The target is a DUF4259 domain-containing protein from Planctomycetes bacterium Pan216.

Target sequence: MGTWGVENFENDDALDWVLDLEKAKDESVLVEAFDQFEKGDEEDPAGAGDCALAAAEVVAALKGNPPEDCPEEVSTWIKGRPAPPTAIVEQARRVTQQILEKSETRDLWAESEYFDAWQKTIGDLLQRLE

Starting minibinder sequence: NSSVYLNAEAARKLIRFFKKNPKYFPFYRSLKKLLELAERGFDEKVRRRLKRAKRALRELIKEEGIPEDSELYRLIKEFIQ

Here is the predicted structure of the unmutated complex.
Amino acid sequence: MGTWGVENFENDDALDWVLDLEKAKDESVLVEAFDQFEKGDEEDPAGAGDCALAAAEVVAALKGNPPEDCPEEVSTWIKGRPAPPTAIVEQARRVTQQILEKSETRDLWAESEYFDAWQKTIGDLLQRLE
Amino acid sequence: NSSVYLNAEAARKLIRFFKKNPKYFPFYRSLKKLLELAERGFDEKVRRRLKRAKRALRELIKEEGIPEDSELYRLIKEFIQ
Repeated sequence: MGTWGVENFENDDALDWVLDLEKAKDESVLVEAFDQFEKGDEEDPAGAGDCALAAAEVVAALKGNPPEDCPEEVSTWIKGRPAPPTAIVEQARRVTQQILEKSETRDLWAESEYFDAWQKTIGDLLQRLE
Repeated sequence: NSSVYLNAEAARKLIRFFKKNPKYFPFYRSLKKLLELAERGFDEKVRRRLKRAKRALRELIKEEGIPEDSELYRLIKEFIQ
């Protein structure tokens, strides 16, 4: 899907990151996205947030709770893989909550008429990560 | 080659238009990022994002019924060419 919007795969950062996911053999690609956000990316903090949210969606999908419009590439990667380790789920929730509460990604959406919709998107992801 | 072409001047005009119209924030965000990346080099990532941008702008015209005599339509057509 090549549309731009509030859903976590509806941006170029996420879609480019999915290319990395497709090549990944294990869940380390998810942890790398979370780590990159948590260490603070001074070059592209909003982009790091976008990739972290995409990785969190993959964690939710591995738990059996994919988004409604899950990219085919993500669905393919998930098929046959085990449920994510508890530590990875906990990291995904922590990162997602931080992005919702205080992040460059949040600040950008807060300036738009999409802020309420974006907050609902992130809240839904947090629920699916439970 | 000529299959993927970035008209940077047209892109900057679109970015200015979208900045004044917050309803187009996703387009503003994506085009601004595309130009920033392109200034560093015209590589596979930039080409991929340019293709997505052109597709998204064609869909914007179709889905919102952007009038052919509007400034937005003209700016989009200039960029997509």

All structures and binding changes described here are computed predictions, not measurements.

The first trial changes binder Lys23 to Leu and Phe25 to Trp. In the starting design, the initial reference, loop residue Lys23 makes a backbone hydrogen bond to target Tyr114, while Phe25 in helix 2 rests against target Leu108, Trp109, Ser112 and Tyr114. The predicted call is much worse. Leu23 touches target Glu113 without the hydrogen bond, and Trp25 keeps only target Leu108, suggesting that the larger ring fits poorly.

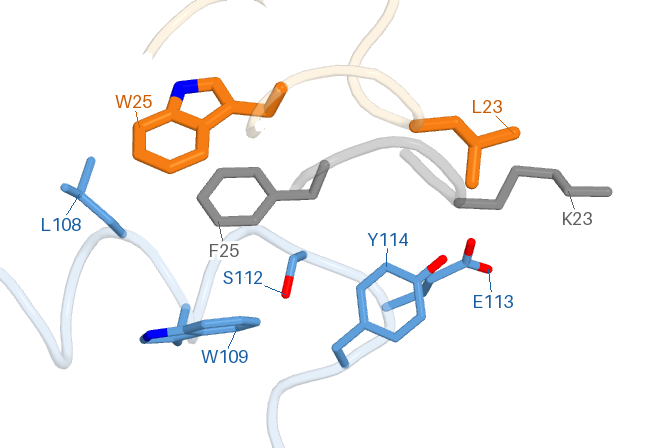
Lys23 to Leu and Phe25 to Trp near target Leu108, Trp109 and Ser112 to Tyr114, with old side chains gray, new ones orange and target residues blue. Only one of the repeated predictions is pictured each time, with dashes for its possible hydrogen bonds; the text goes by what most predictions agree on, which may be fewer bonds.

Trial 2 revisits these two contacts with Lys23 to His and Phe25 to Leu. Against the reference, the variant is predicted to bind more weakly. His23 keeps the backbone bond and adds hydrogen bonds to target Glu113 and Tyr114, but Leu25 reaches only target Ser112. Lost aromatic packing may outweigh the polar gains.

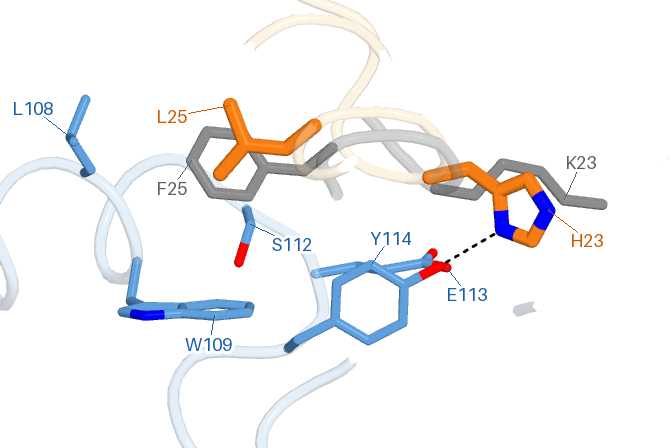
Lys23 to His and Phe25 to Leu near target Leu108, Trp109 and Ser112 to Tyr114.

Trial 3 combines Phe25 to Tyr with Arg49 to Phe. In helix 3, Arg49 lies against target Asp12 and forms salt bridges with target Asp13 and Asp16. The pair is likely to be highly detrimental to binding. No reliable complex emerges, plausibly because phenylalanine cannot pair with aspartates, although the added hydroxyl at 25 may also matter.

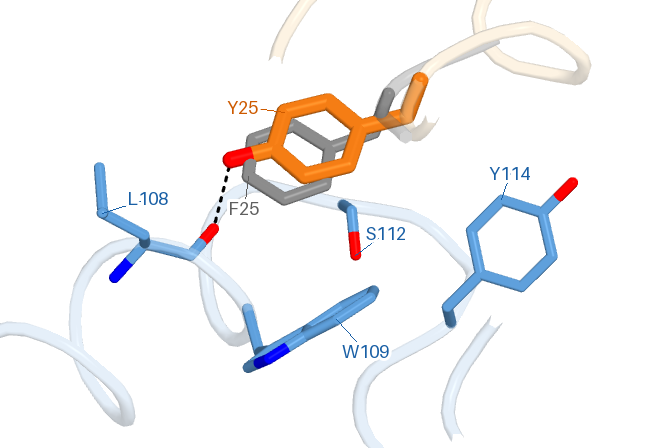
Phe25 to Tyr near target Leu108, Trp109, Ser112 and Tyr114.

Trial 4 changes Arg29 to Pro and Lys33 to Met in helix 2. Arg29 pairs with target Asp50, and Lys33 with target Asp13 and Asp44. Bearing these substitutions, the binder is expected to bind far less strongly. Its placement becomes uncertain; removing two positive charges facing an acidic surface may be too costly.

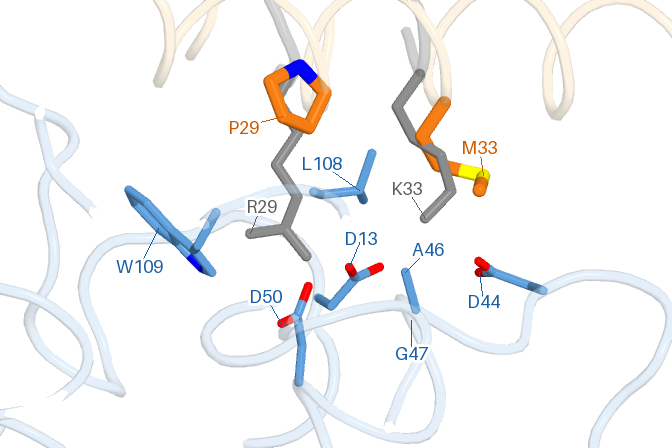
Arg29 to Pro and Lys33 to Met near target Asp13, Asp44, Asp50 and Leu108.

Trial 5 changes Lys23 to Arg and Arg49 to Lys, at the residues contacting target Tyr114 and the target's Asp12, Asp13 and Asp16, respectively. The computed verdict is much worse. Both new residues retain their predecessors' charge and partners, so the contacts do not explain the drop.

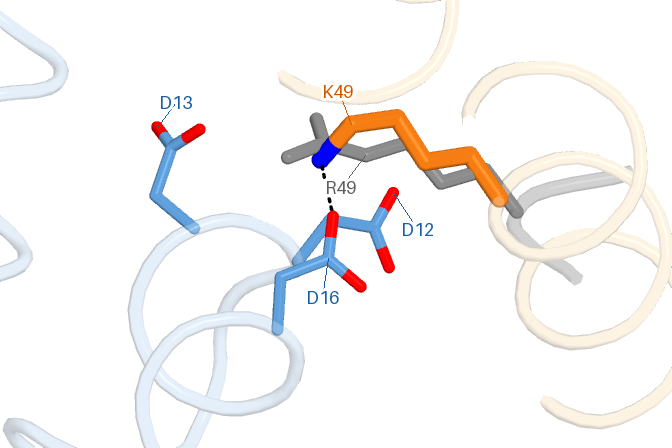
Arg49 to Lys near target Asp12, Asp13 and Asp16.

Trial 6 changes Ala56 to Asn, where helix 3 meets target Trp4. The variant is predicted to bind more tightly and becomes the reference. Asn56 touches the same tryptophan, so no new partner accounts for the gain, though its larger side chain may cover the ring more fully.

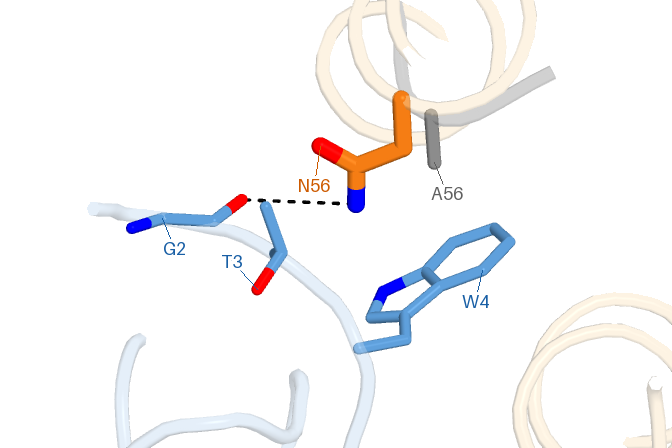
Ala56 to Asn near target Gly2, Thr3 and Trp4.

Trial 7 changes Ser30 to Gln, at a helix 2 residue that also touches target Trp4. This is likely to be roughly neutral for binding, and the reference stays. Gln30 keeps that contact and hydrogen-bonds to target Asp12. However, binder Pro26 loses target Gly5 and Trp109, and binder Phe27 shifts from target Trp4 to Thr3, so gains and losses may cancel.

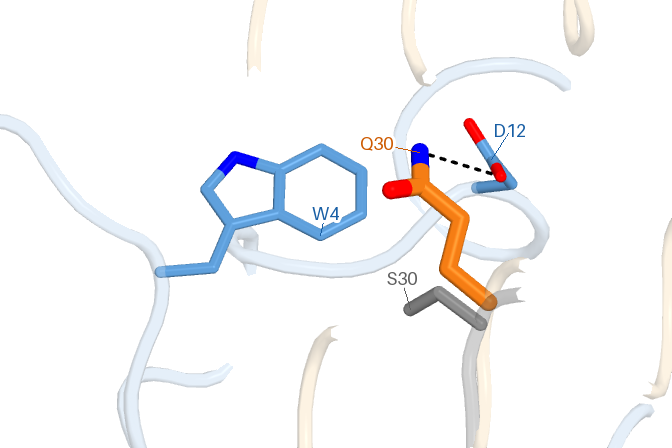
Ser30 to Gln near target Trp4 and Asp12.

Trial 8 changes Arg52 to Gln. This helix 3 arginine bridges target Asp12 and Asp16 and leans on target Leu15. With glutamine, the binder is expected to bind far less strongly. Gln52 touches only target Trp4, the binder shifts, and its Phe25 leaves target Leu108 and Trp109. The arginine's salt bridges apparently help hold the whole binder in position.

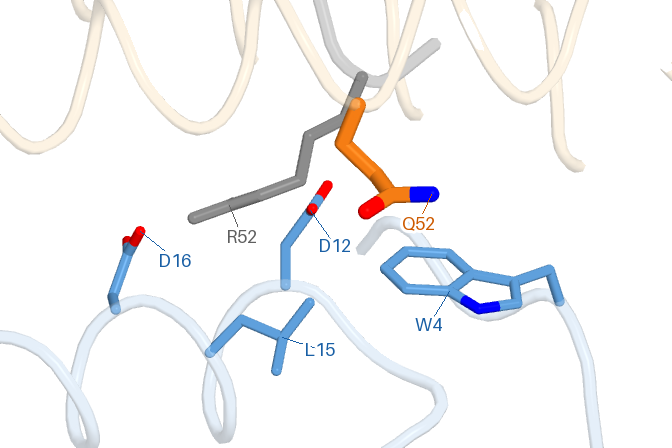
Arg52 to Gln near target Trp4, Asp12, Leu15 and Asp16.

Trial 9 changes Tyr24 to Leu, Phe25 to His, Lys33 to Arg and Arg49 to Asp. Tyr24 only grazes target Tyr114, Phe25 covers the patch beside it, and Lys33 and Arg49 engage target aspartates. The predicted call is much worse, with no dependable binding arrangement. Charge repulsion at Asp49 is plausible, but the four effects cannot be separated.

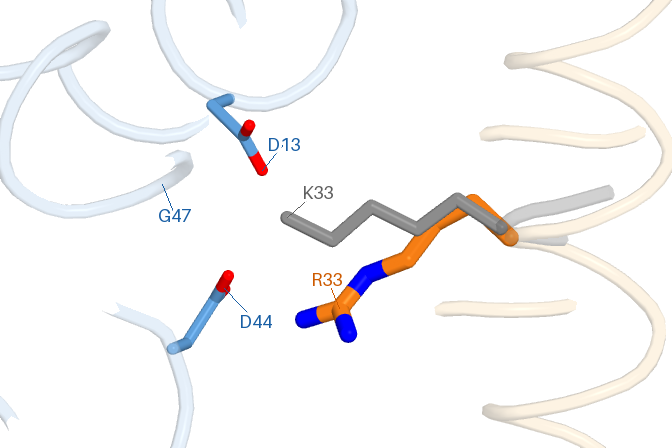
Lys33 to Arg near target Asp13, Asp44 and Gly47, with the variant overlaid on the earlier pose.

Trial 10 changes Lys23 to Gln, Arg29 to Phe, Glu44 to Asp and Ile66 to Leu. The first two contact target Tyr114 and Asp50, respectively; the others have no lasting partner. Predicted binding is much weaker than the reference's. Gln23 keeps the backbone bond, while Phe29 settles against target Met1 and Leu108. Binder Phe25 loses target Leu108 and Trp109, perhaps displaced by the new ring.

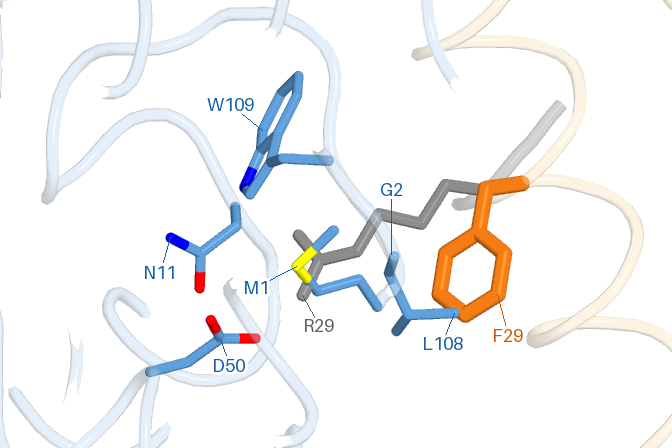
Arg29 to Phe near target Met1, Asp50, Leu108 and Trp109.

Trial 11 pairs Phe25 to Gln, at the aromatic patch, with Arg48 to Glu. Arg48, in helix 3, bridges to target Asp16 and rests on target Leu19. These changes are likely to be strongly detrimental to binding. The binder moves, Gln25 finds no stable partner, and Glu48 merely brushes target Leu19. Lost packing and reversed charge could both contribute.

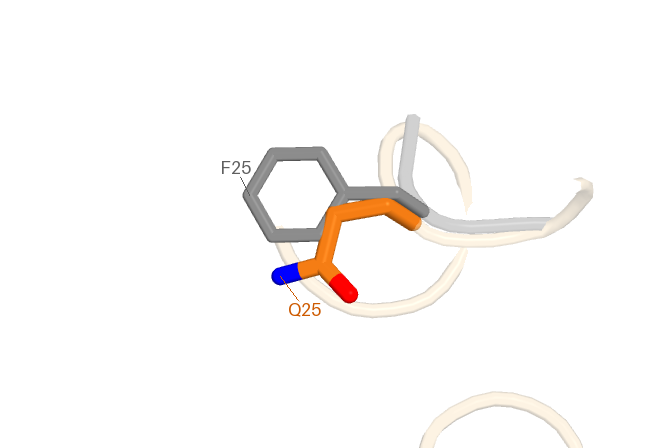
Phe25 to Gln, with the old binder overlaid on the new pose and no target residue close enough to draw.

Trial 12 changes Ser2 to Asn, Lys20 to Glu, Lys23 to Gln and Ser30 to Gln. Ser2 and Lys20 make no consistent target contact, whereas Lys23 bonds to target Tyr114 and Ser30 touches target Trp4. So substituted, the binder is predicted to bind more strongly and becomes the reference. Gln23 preserves the backbone bond, and Gln30 touches target Trp4 and Asp12, hydrogen-bonding to the latter. Since Gln30 alone was about neutral, the gain appears to require at least one of the other changes.

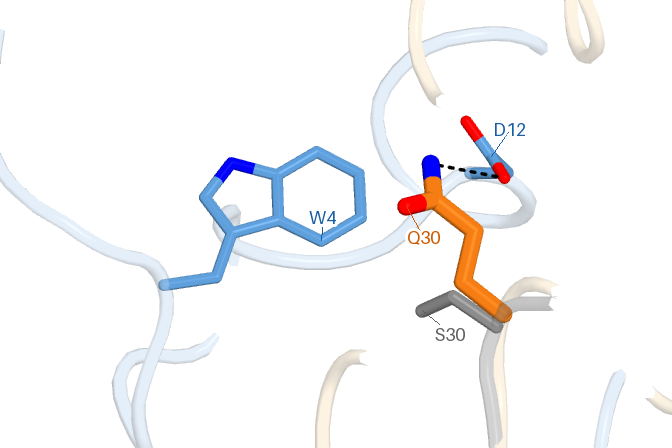
Ser30 to Gln near target Trp4 and Asp12.

Trial 13 changes Ala11 to Leu in helix 1, where alanine has no regular target partner. The computed call is little difference, and the reference stands. Leu11 also stays off the interface, which probably explains the tolerance, although binder Gln30 loses its packing against target Asp12.

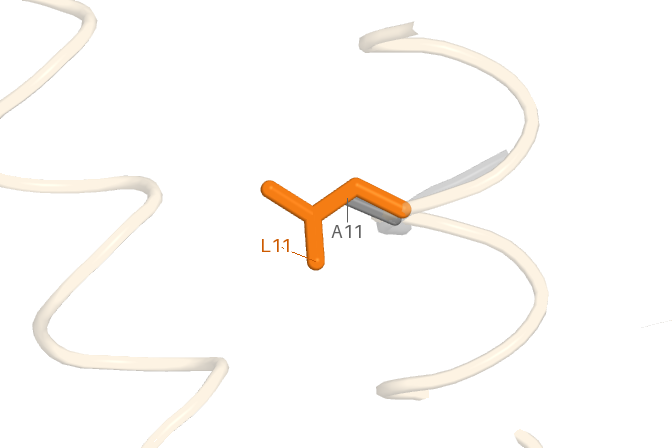
Ala11 to Leu, with no target residue close enough to draw.

Trial 14 changes Arg49 to Lys and Glu63 to Gln. Arg49 engages the target's aspartate cluster, while Glu63, also in helix 3, only skims target Met1 and Thr3. The variant is predicted to bind much more weakly and cannot be placed reliably. Both Lys49 variants fare badly, suggesting that arginine's broader hydrogen-bonding group matters, though neither isolates the change.

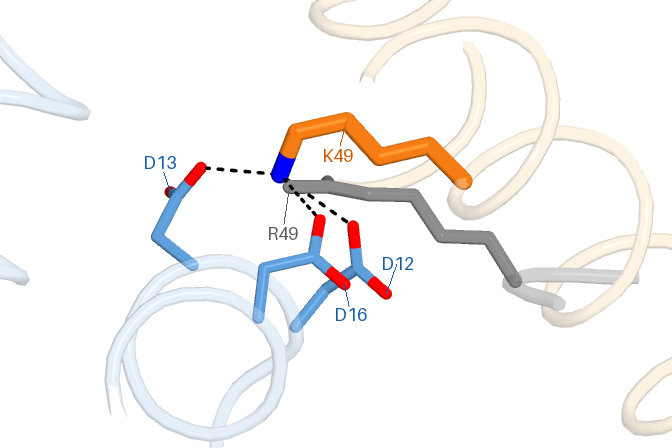
Arg49 to Lys near target Asp12, Asp13 and Asp16.

Trial 15 changes Lys51 to Ile, at a helix 3 position without a persistent target contact. This is likely to be about neutral for binding and is not carried forward. Ile51 gains no partner, so charge here seems to matter little.

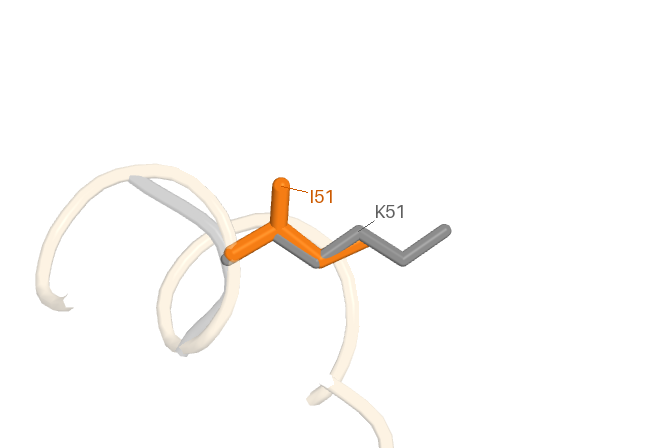
Lys51 to Ile, with no target residue close enough to draw.

Trial 16 changes Pro22 to Gly and Arg29 to Pro. Loop residue Pro22 rests on target Glu113, and Arg29 pairs with target Asp50. Bearing both substitutions, the binder is expected to bind more strongly and becomes the reference. Gly22 only grazes target Glu113 and Tyr114, while Pro29 meets target Leu108. Binder Gln23 adds a backbone bond to target Glu113, binder Pro26 regains target Trp109 and binder Phe27 regains target Trp4, although binder Gln30 loosens its hold on target Asp12. Together, a flexible glycine and a compact proline may let this segment seat better. Pro29 is evidently tolerated here, casting suspicion on Lys33 to Met in trial 4, though the backgrounds differ.

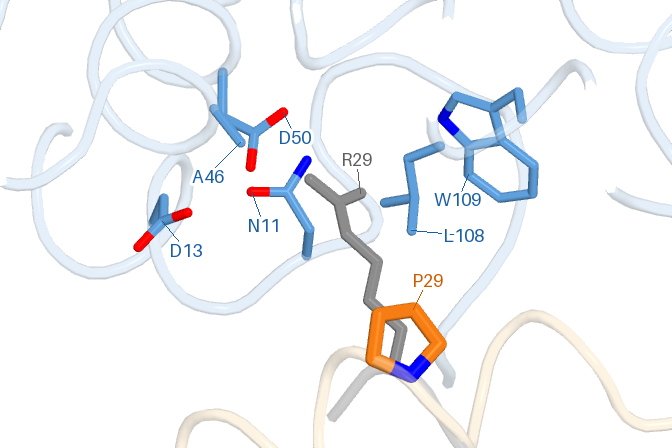
Arg29 to Pro near target Asp13, Asp50, Leu108 and Trp109.

This variant is the best overall, with a confidently modelled interface and far better predicted binding than the start. It carries Asn2, Glu20, Gly22, Gln23, Pro29, Gln30 and Asn56.

Final sequence: NNSVYLNAEAARKLIRFFKENGQYFPFYPQLKKLLELAERGFDEKVRRRLKRAKRNLRELIKEEGIPEDSELYRLIKEFIQ

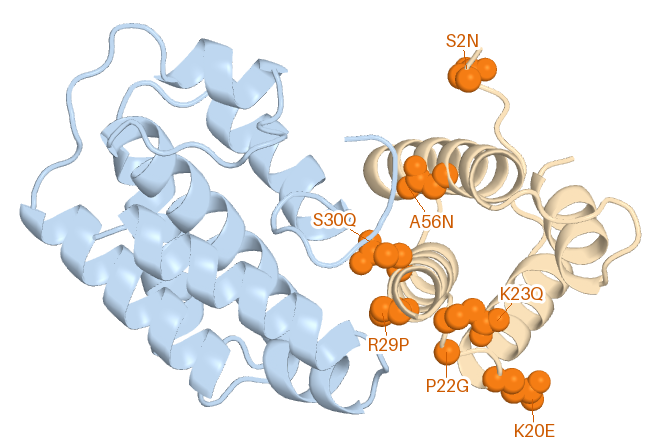
The final complex, with the target pale blue, the binder pale orange and side chains that differ from the start as orange spheres.

The predictions favor a binder that combines positive charge with close packing. Binder Arg48, Arg49 and Arg52 face target Asp12, Asp13 and Asp16, and binder Lys33 pairs with target Asp13 and Asp44; the evidence is most direct for Arg52. Binder Phe25 and Pro26 cover the patch around target Trp109 and Tyr114, beside backbone hydrogen bonds from binder position 23. Target Trp4 is surrounded by binder Pro26, Phe27, Gln30, Leu31, Ala53 and Asn56, with asparagine preferred over alanine at 56. At 29, proline accompanied by Gly22 is favored over the original salt bridge.

The predictions argue against neutralizing or reversing the helix 3 arginines, shortening Arg49 to Lys, replacing Lys33 or Phe25, or placing a bulky ring at 29, although most of these changes were tried only in combination. Added hydrophobic bulk at binder positions 11 and 51, off the interface, brings no predicted benefit.